Client: The target is a HIRAN domain protein from unclassified Bacteroidales.

Target sequence: MEIRRHFATFYVAGFTYYEGMDCFSELQIGTSLSFQPEQDNPYDPCAVAIYYKERKIGFVPKDYNSFISQLLLLGYSQLFEVKVNQIDGTEHPEQQVRVSVKLRTIEEFLLTQSIEKNNLKEMALNPTSNCK

Starting binder: MLSLRERMEILGRMLREMIADFEAENAGLDDDDLSPAAKHEKRMLQPMRYIYRMNKEAVKIVEAQ

The two are predicted to dock like this:
């Protein structure tokens, strides 16, 4: 059995400044999140936003964002598996949500590339399919 | 848009250069002599080498098709 590679663990930066509090009750340990590069960010062109579904909940800390940003821009977002591993609304605003980021294996990554292509074709043939 | 194969070639070159640059800039330094940025990069070397090796295997898989 292959063990997924650990990449990083960090708190979501700026969690309370975006839509995180609006979706806080939906977040739980194991919730999947996604990265989105923000190249037009006036403060940091390497900024990487963190999303829960379509809601921005904060940023990757600056210590990690340059490397992650470069991979995202090459289309490697699916290499990163991002999951919530700690939630505590009673903590300091910058420590309420922590994520674990793991690297998928090469087989898992290639499968995500095949599934993404097939899902787009299936949506065109069956528009009622859930794509959220 | 770049194909998956083209993106894998860019990634491989990028990672090899990042690892080599770190090793060249910090050759002969003890961990205590590393700057805070270099210490962070050193912690990132293991994931970078992992991705580099994965990427080489992916190229072989794609080219075998």
């Amino acid at each position: 059995m292959e063990i997924r590679r650990h990449f990083a663990t960090f708190y979501v930066a700026g969690f309370t400044y975006y839509e995180g509090m609006d979706c806080f009750s939906e977040l739980q340990i194991g919730t999947s999140l996604s990265f989105q590069p923000e190249q037009d960010n006036p403060y940091d062109p390497c900024a990487v936003a963190i999303y829960y579904k379509e809601r921005k909940i904060g940023f990757v800390p600056k210590d990690y964002n340059s490397f992650i940003s470069q991979l995202l821009l090459l289309g490697y977002s699916q290499l990163f598996e991002v999951k919530v591993n700690q939630i505590d609304g009673t903590e300091h605003p910058e420590q309420q949500v922590r994520v674990s980021v793991k690297l998928r294996t090469i087989e898992e990554f290639l499968l995500t590339q095949s599934i993404e292509k097939n899902n787009l074709k299936e949506m065109a043939l069956n528009p009622t399919s859930n794509c959220k | 848009m770049l194909s998956l194969r083209e993106r894998m070639e860019i990634l491989g070159r990028m990672l090899r250069e990042m690892i080599a640059d770190f090793e060249a800039e910090n050759a002969g330094l003890d961990d205590d002599d590393l700057s805070p940025a270099a210490k962070h990069e050193k912690r990132m070397l293991q994931p970078m080498r992992y991705i580099y090796r994965m990427n080489k295997e992916a190229v072989k898989i794609v080219e075998a098709q």

Consultant: Every structure discussed here, and every gain, loss or lack of change in binding, is computed rather than measured.

Client: What happens with R7G in the binder's first helix and Y50E in its second?

Consultant: Predicted binding is far weaker. Originally, R7 hydrogen-bonds to the backbone of target L74 and G75, while Y50 lies against target R5 and L103. The variant cannot be placed reliably. Glycine may loosen the helix and glutamate may suit leucine poorly, but their effects cannot be separated.

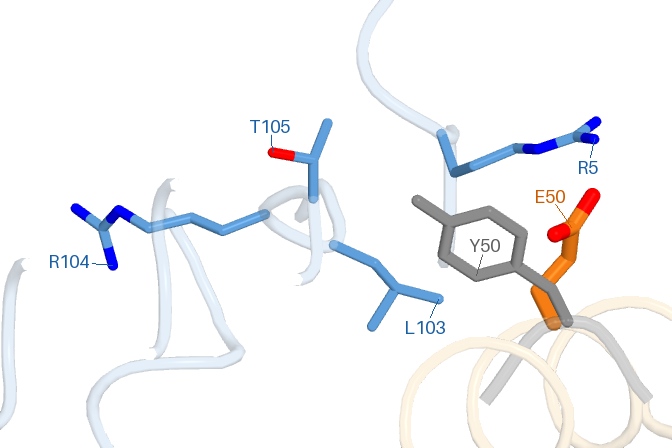
Y50E is overlaid on the earlier pose near target R5, L103, R104 and T105, with the old side chain gray, the new one orange and target residues blue. The close-ups each come from a single predicted structure, whose polar contacts are dashed; some don't hold up in repeat predictions, and the text doesn't count them.

Client: And L11H with M54L, again one in each helix?

Consultant: The modelled interaction gets much weaker, leaving no trustworthy pose. In the parent sequence, L11 sits among target L71, L74 and Y76, and M54 meets target I106. Polar histidine may fit that greasy patch badly, though either replacement could be responsible.

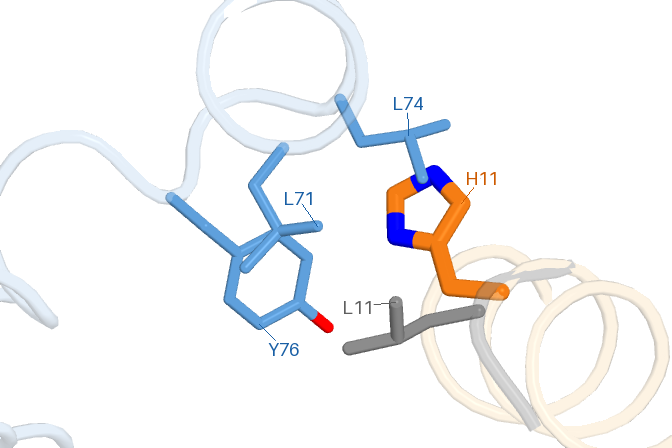
L11H is superimposed on the earlier pose beside target L71, L74 and Y76.

Client: How about L11I with I51T?

Consultant: This variant is also predicted to bind far more weakly, and its placement is uncertain. Binder I51 normally reaches target F67, L79 and L103 from the second helix. Threonine offers them less nonpolar surface, while isoleucine changes the shape at position 11; either could spoil the fit.

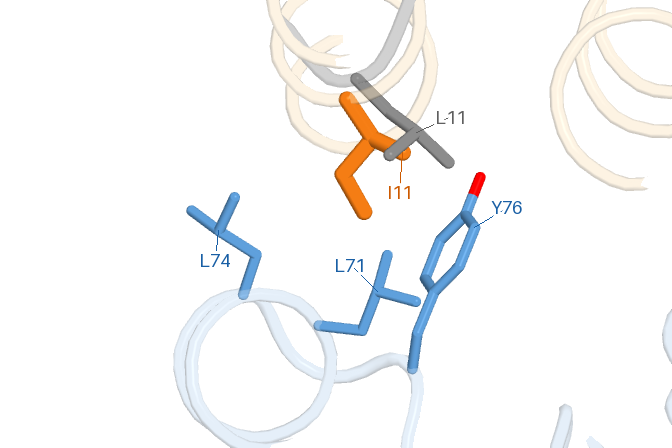
L11I is shown with target L71, L74 and Y76.

Client: What do M8E and M18Q do in the first helix?

Consultant: The modelled interface improves, and this becomes the parent sequence. Position 8 loses its backbone hydrogen bond to target Y76, and position 18 now only grazes target F67. Elsewhere, binder L2, R7 and M48 gain contacts with target L74, G75 and L71 respectively, while others with target F67 and L71 disappear. The binder may settle differently, but the local losses don't explain the gain.

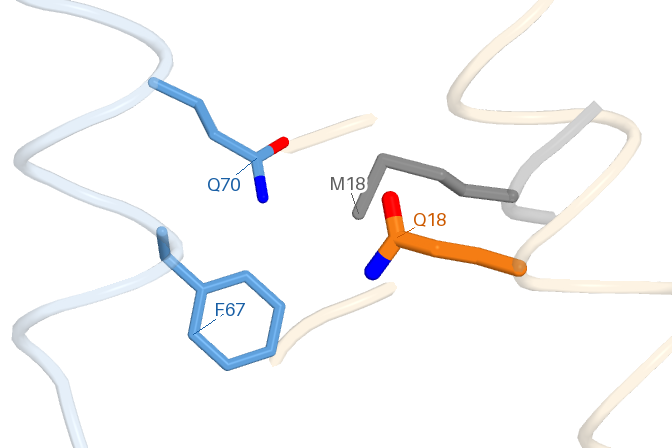
M18Q appears beside target F67 and Q70.

Client: What about R7M alone?

Consultant: It is predicted to bind more tightly, so the replacement is carried forward. Methionine gives up arginine's hydrogen bond to the target L74 backbone but stays against target G75 and Y76. Binder L4, M14 and I51 pick up target F109, L74 and Y76 respectively. A flexible, uncharged chain seems to suit this nonpolar surface better.

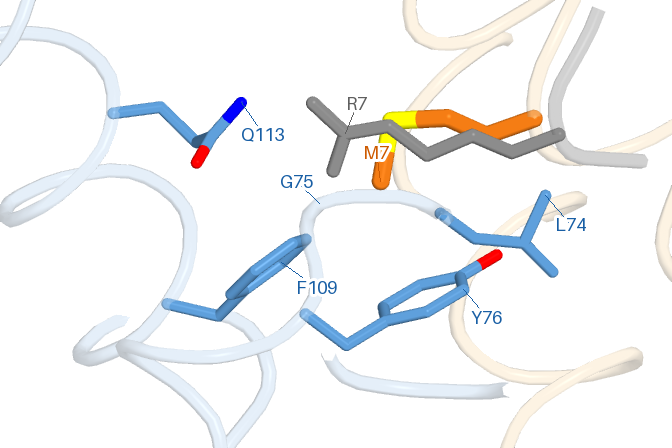
R7M is drawn with target L74, G75, Y76, F109 and Q113.

Client: And E8L next door?

Consultant: Predicted binding is much weaker. E8 only brushes target Y76, whereas L8 restores the backbone hydrogen bond that M8 makes. Binder L11 and L15 regain their starting contacts, while L2, L4 and M48 lose target L74, F109 and L71 respectively. A hydrophobic residue here may encourage the earlier, less favorable arrangement.

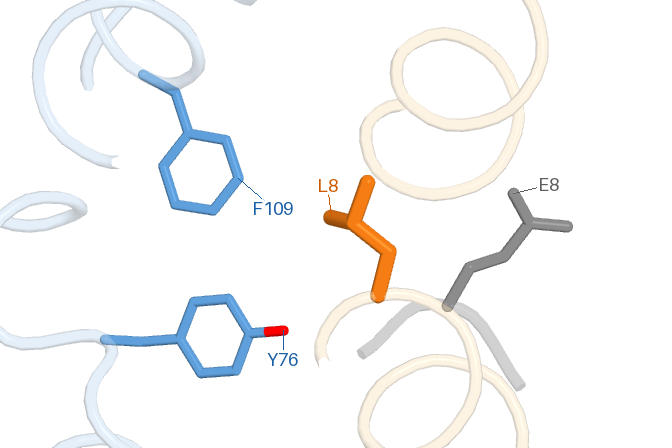
E8L is shown near target Y76 and F109, with the old binder overlaid on the new pose.

Client: How does M54F fare in the second helix?

Consultant: The modelled interface deteriorates sharply. Phenylalanine keeps methionine's contacts with target L79 and I106 and adds target T105 and F109, so the contacts don't account for the result. Perhaps the rigid ring is harder to accommodate.

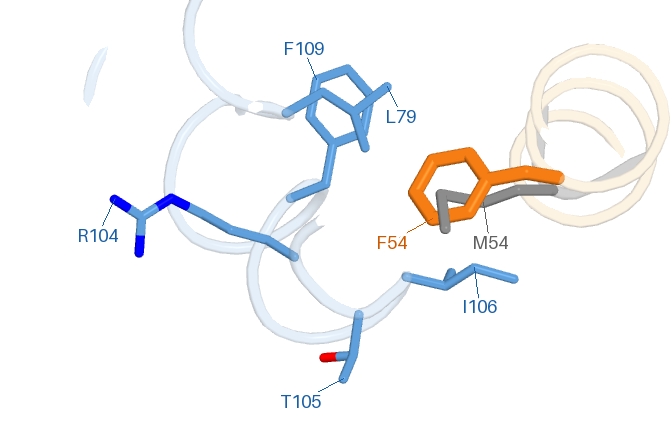
M54F sits among target L79, T105, I106 and F109.

Client: What about M48L with A58R, along that same helix?

Consultant: The pair is predicted to be very harmful, and no dependable pose emerges. In the parent sequence, M48 touches target F7, F67 and L71, and A58 faces target I106 and L110. A long, charged arginine may not fit where alanine does, although this variant doesn't isolate it.

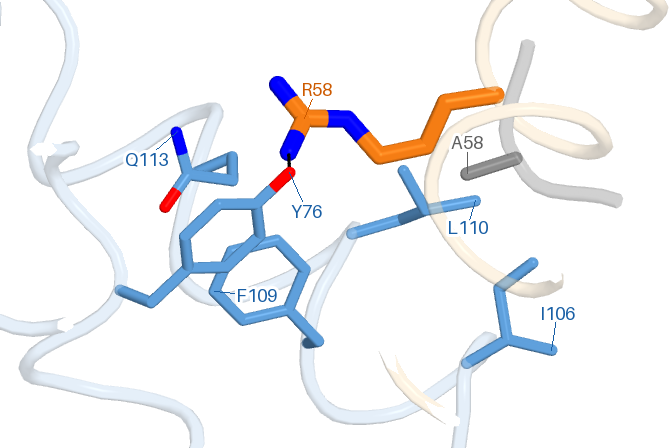
A58R is displayed with target Y76, I106, F109, L110 and Q113.

Client: And P47K with N55T, also in the second helix?

Consultant: Predicted binding is stronger, and both join the parent sequence. K47 keeps proline's contact with target F7 and adds a hydrogen bond to its backbone. T55 retains asparagine's hydrogen bond to target Y76 with less packing, and binder L11 regains target L71. Removing proline may also steady the helix, but the credit belongs to the pair.

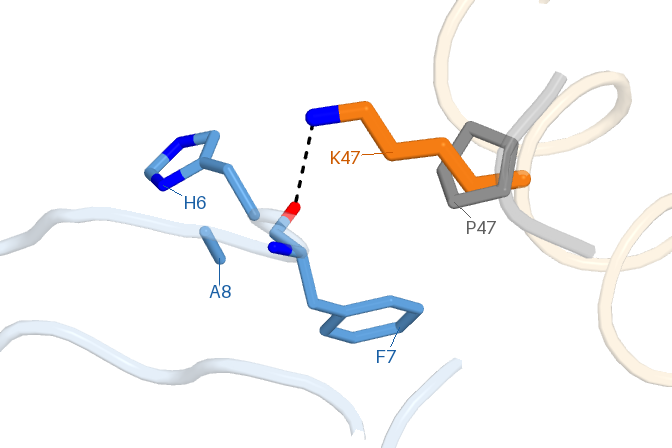
P47K appears alongside target H6, F7 and A8.

Client: What follows from I51S with V62T?

Consultant: The modelled interaction gets far weaker, with no reliable placement. I51 nestles among target F7, L71, Y76, L79 and L103, whereas V62, near the binder's end, hardly reaches target L110. Small, polar serine probably leaves that hydrophobic pocket unfilled. That would fit the I51T variant, though neither replacement comes alone.

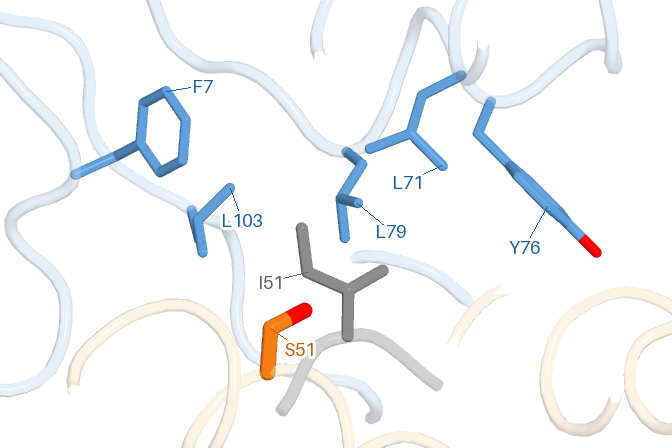
I51S is surrounded by target F7, L71, Y76, L79 and L103.

Client: How about E41M with T55V in the second helix?

Consultant: This variant is predicted to bind more weakly. M41 rests against target F67, which glutamate only skims, but V55 touches target Y76 without threonine's hydrogen bond. Binder L2 and I51 also lose target L74 and Y76 respectively. The missing hydroxyl may matter, even though the backbones of binder M7 and E8 now bond to that tyrosine.

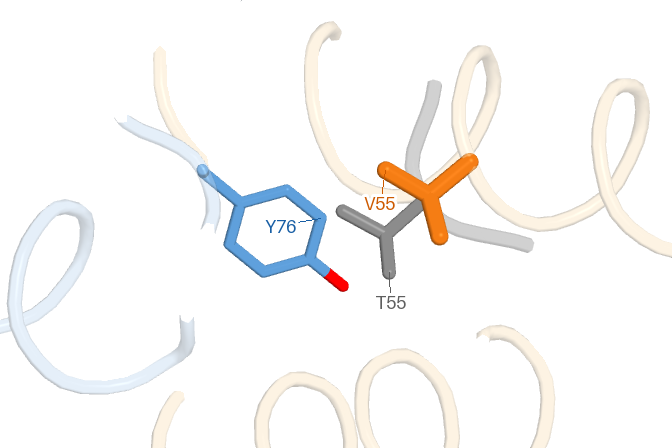
T55V is shown next to target Y76.

Client: What do Y50L and I61V do?

Consultant: They are predicted to be harmless, with no clear gain, so the parent sequence stays. L50 still meets target R5 and L103, and V61 still meets target L110. Smaller hydrophobic side chains apparently suffice at these second-helix positions.

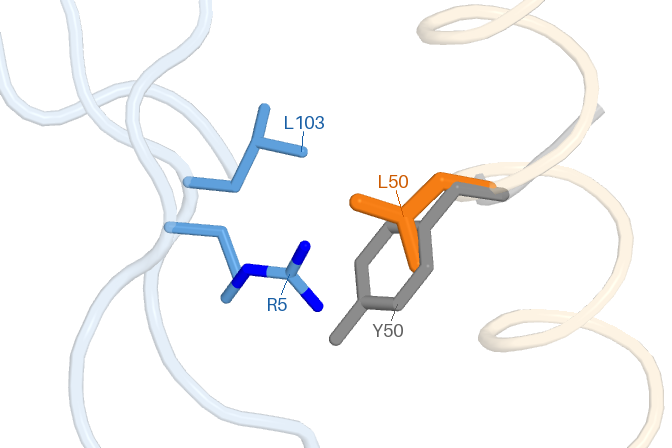
Y50L lies beside target R5 and L103.

Client: And M1N with L2Y, in the binder's opening loop?

Consultant: Predicted binding is about the same, and neither is kept. N1 lets go of target E116 and L120, while Y2 takes over leucine's contact with target L74, which binder M7 loses. The first residue's contacts therefore look dispensable.

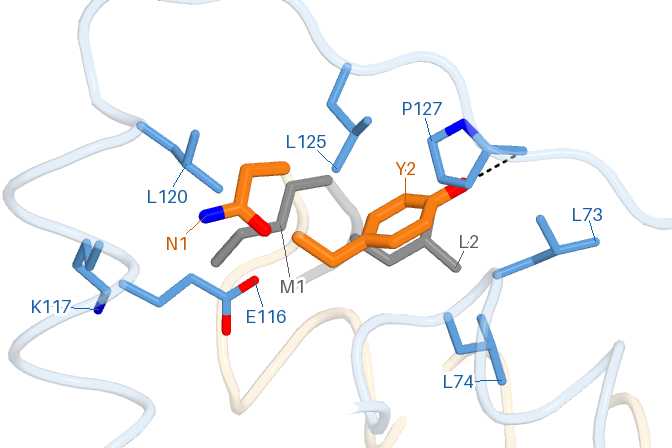
M1N and L2Y are drawn with target residues including L74, E116 and L120.

Client: What about L45V with I51M in the second helix?

Consultant: The modelled interface deteriorates. V45 loses a marginal contact with target F67, while M51 keeps isoleucine's partners and adds target F80. Across the binder, L11 loses target L71 and L74, and Q18 loses a hydrogen bond to target Q70. The longer methionine may displace the first helix, though L45V could contribute.

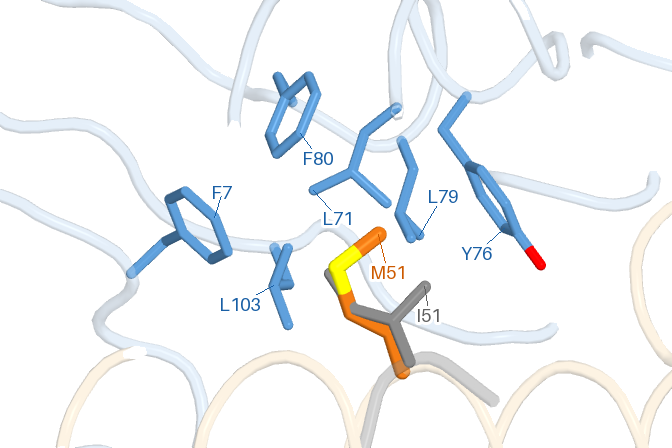
I51M is seen among target F7, L71, Y76, L79, F80 and L103.

Client: How does L4M in the first helix fare with M48L?

Consultant: The modelled interaction is essentially unchanged, so the parent sequence stands. M4 keeps target F109 and adds target L110, while L48 holds target F67 but loses target L71. Tolerance of M48L here points toward A58R as the likelier problem earlier.

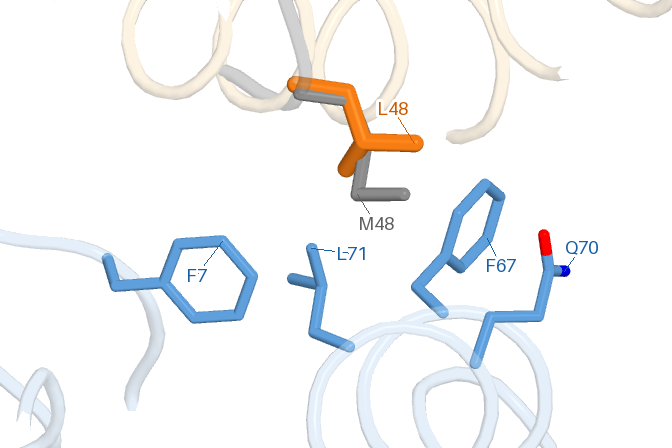
M48L is pictured with target F7, F67, Q70 and L71.

Client: And M7F with E57D?

Consultant: Together they are predicted to be very harmful. Binder F7 touches target L74, G75 and Y76 just as methionine does, while the shorter D57 in the second helix nearly loses target I106. Binder L2 and L11 lose target L74 and L71 respectively. The ring may disturb its neighbors, but the replacements cannot be judged separately.

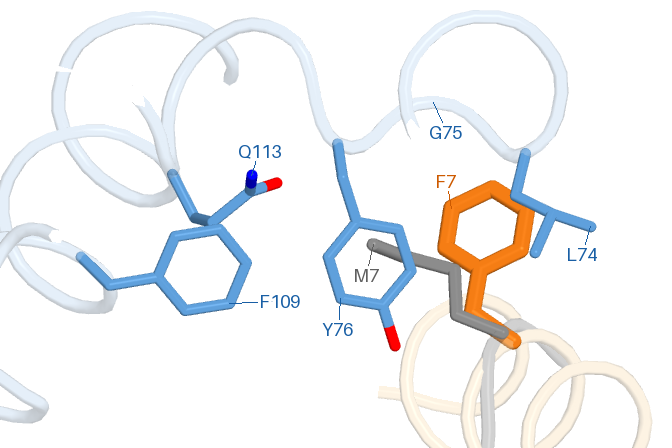
M7F is shown near target L74, G75, Y76, F109 and Q113.

Client: Which design comes out best overall?

Consultant: The one carrying R7M, M8E, M18Q, P47K and N55T. It is predicted to bind far more tightly than the starting design, and its interface is modelled with confidence.

Final binder: MLSLREMEEILGRMLREQIADFEAENAGLDDDDLSPAAKHEKRMLQKMRYIYRMTKEAVKIVEAQ

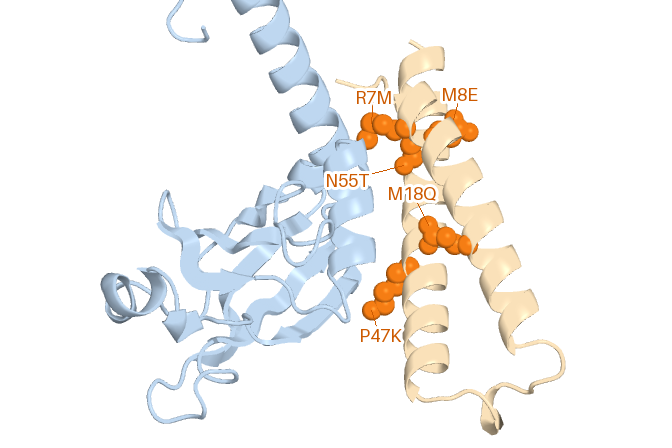
The whole final complex shows the target in pale blue and the binder in pale orange, with side chains that differ from the start as orange spheres.

Client: So what does this target want from a binder?

Consultant: The predictions favor two helices with well-fitted hydrophobic side chains, centered on binder L11 against target L71, L74 and Y76, and binder I51 in the pocket lined by target F7, L79 and L103. They favor flexible methionine at binder positions 7 and 54, and probably a small residue at 58.

Around that core, they favor glutamate over leucine at binder position 8, and designs where K47, T55 and Q18 hydrogen-bond to the target's F7 backbone, Y76 and Q70 respectively. Binder positions 1, 2, 4, 48, 50 and 61 tolerate some variation.

They argue against phenylalanine at binder position 54 and, less certainly because the replacements come in pairs, against reshaping 11 or 51 or making them polar, putting glycine or a ring at 7, or placing arginine at 58. Extra contacts alone do not ensure stronger predicted binding.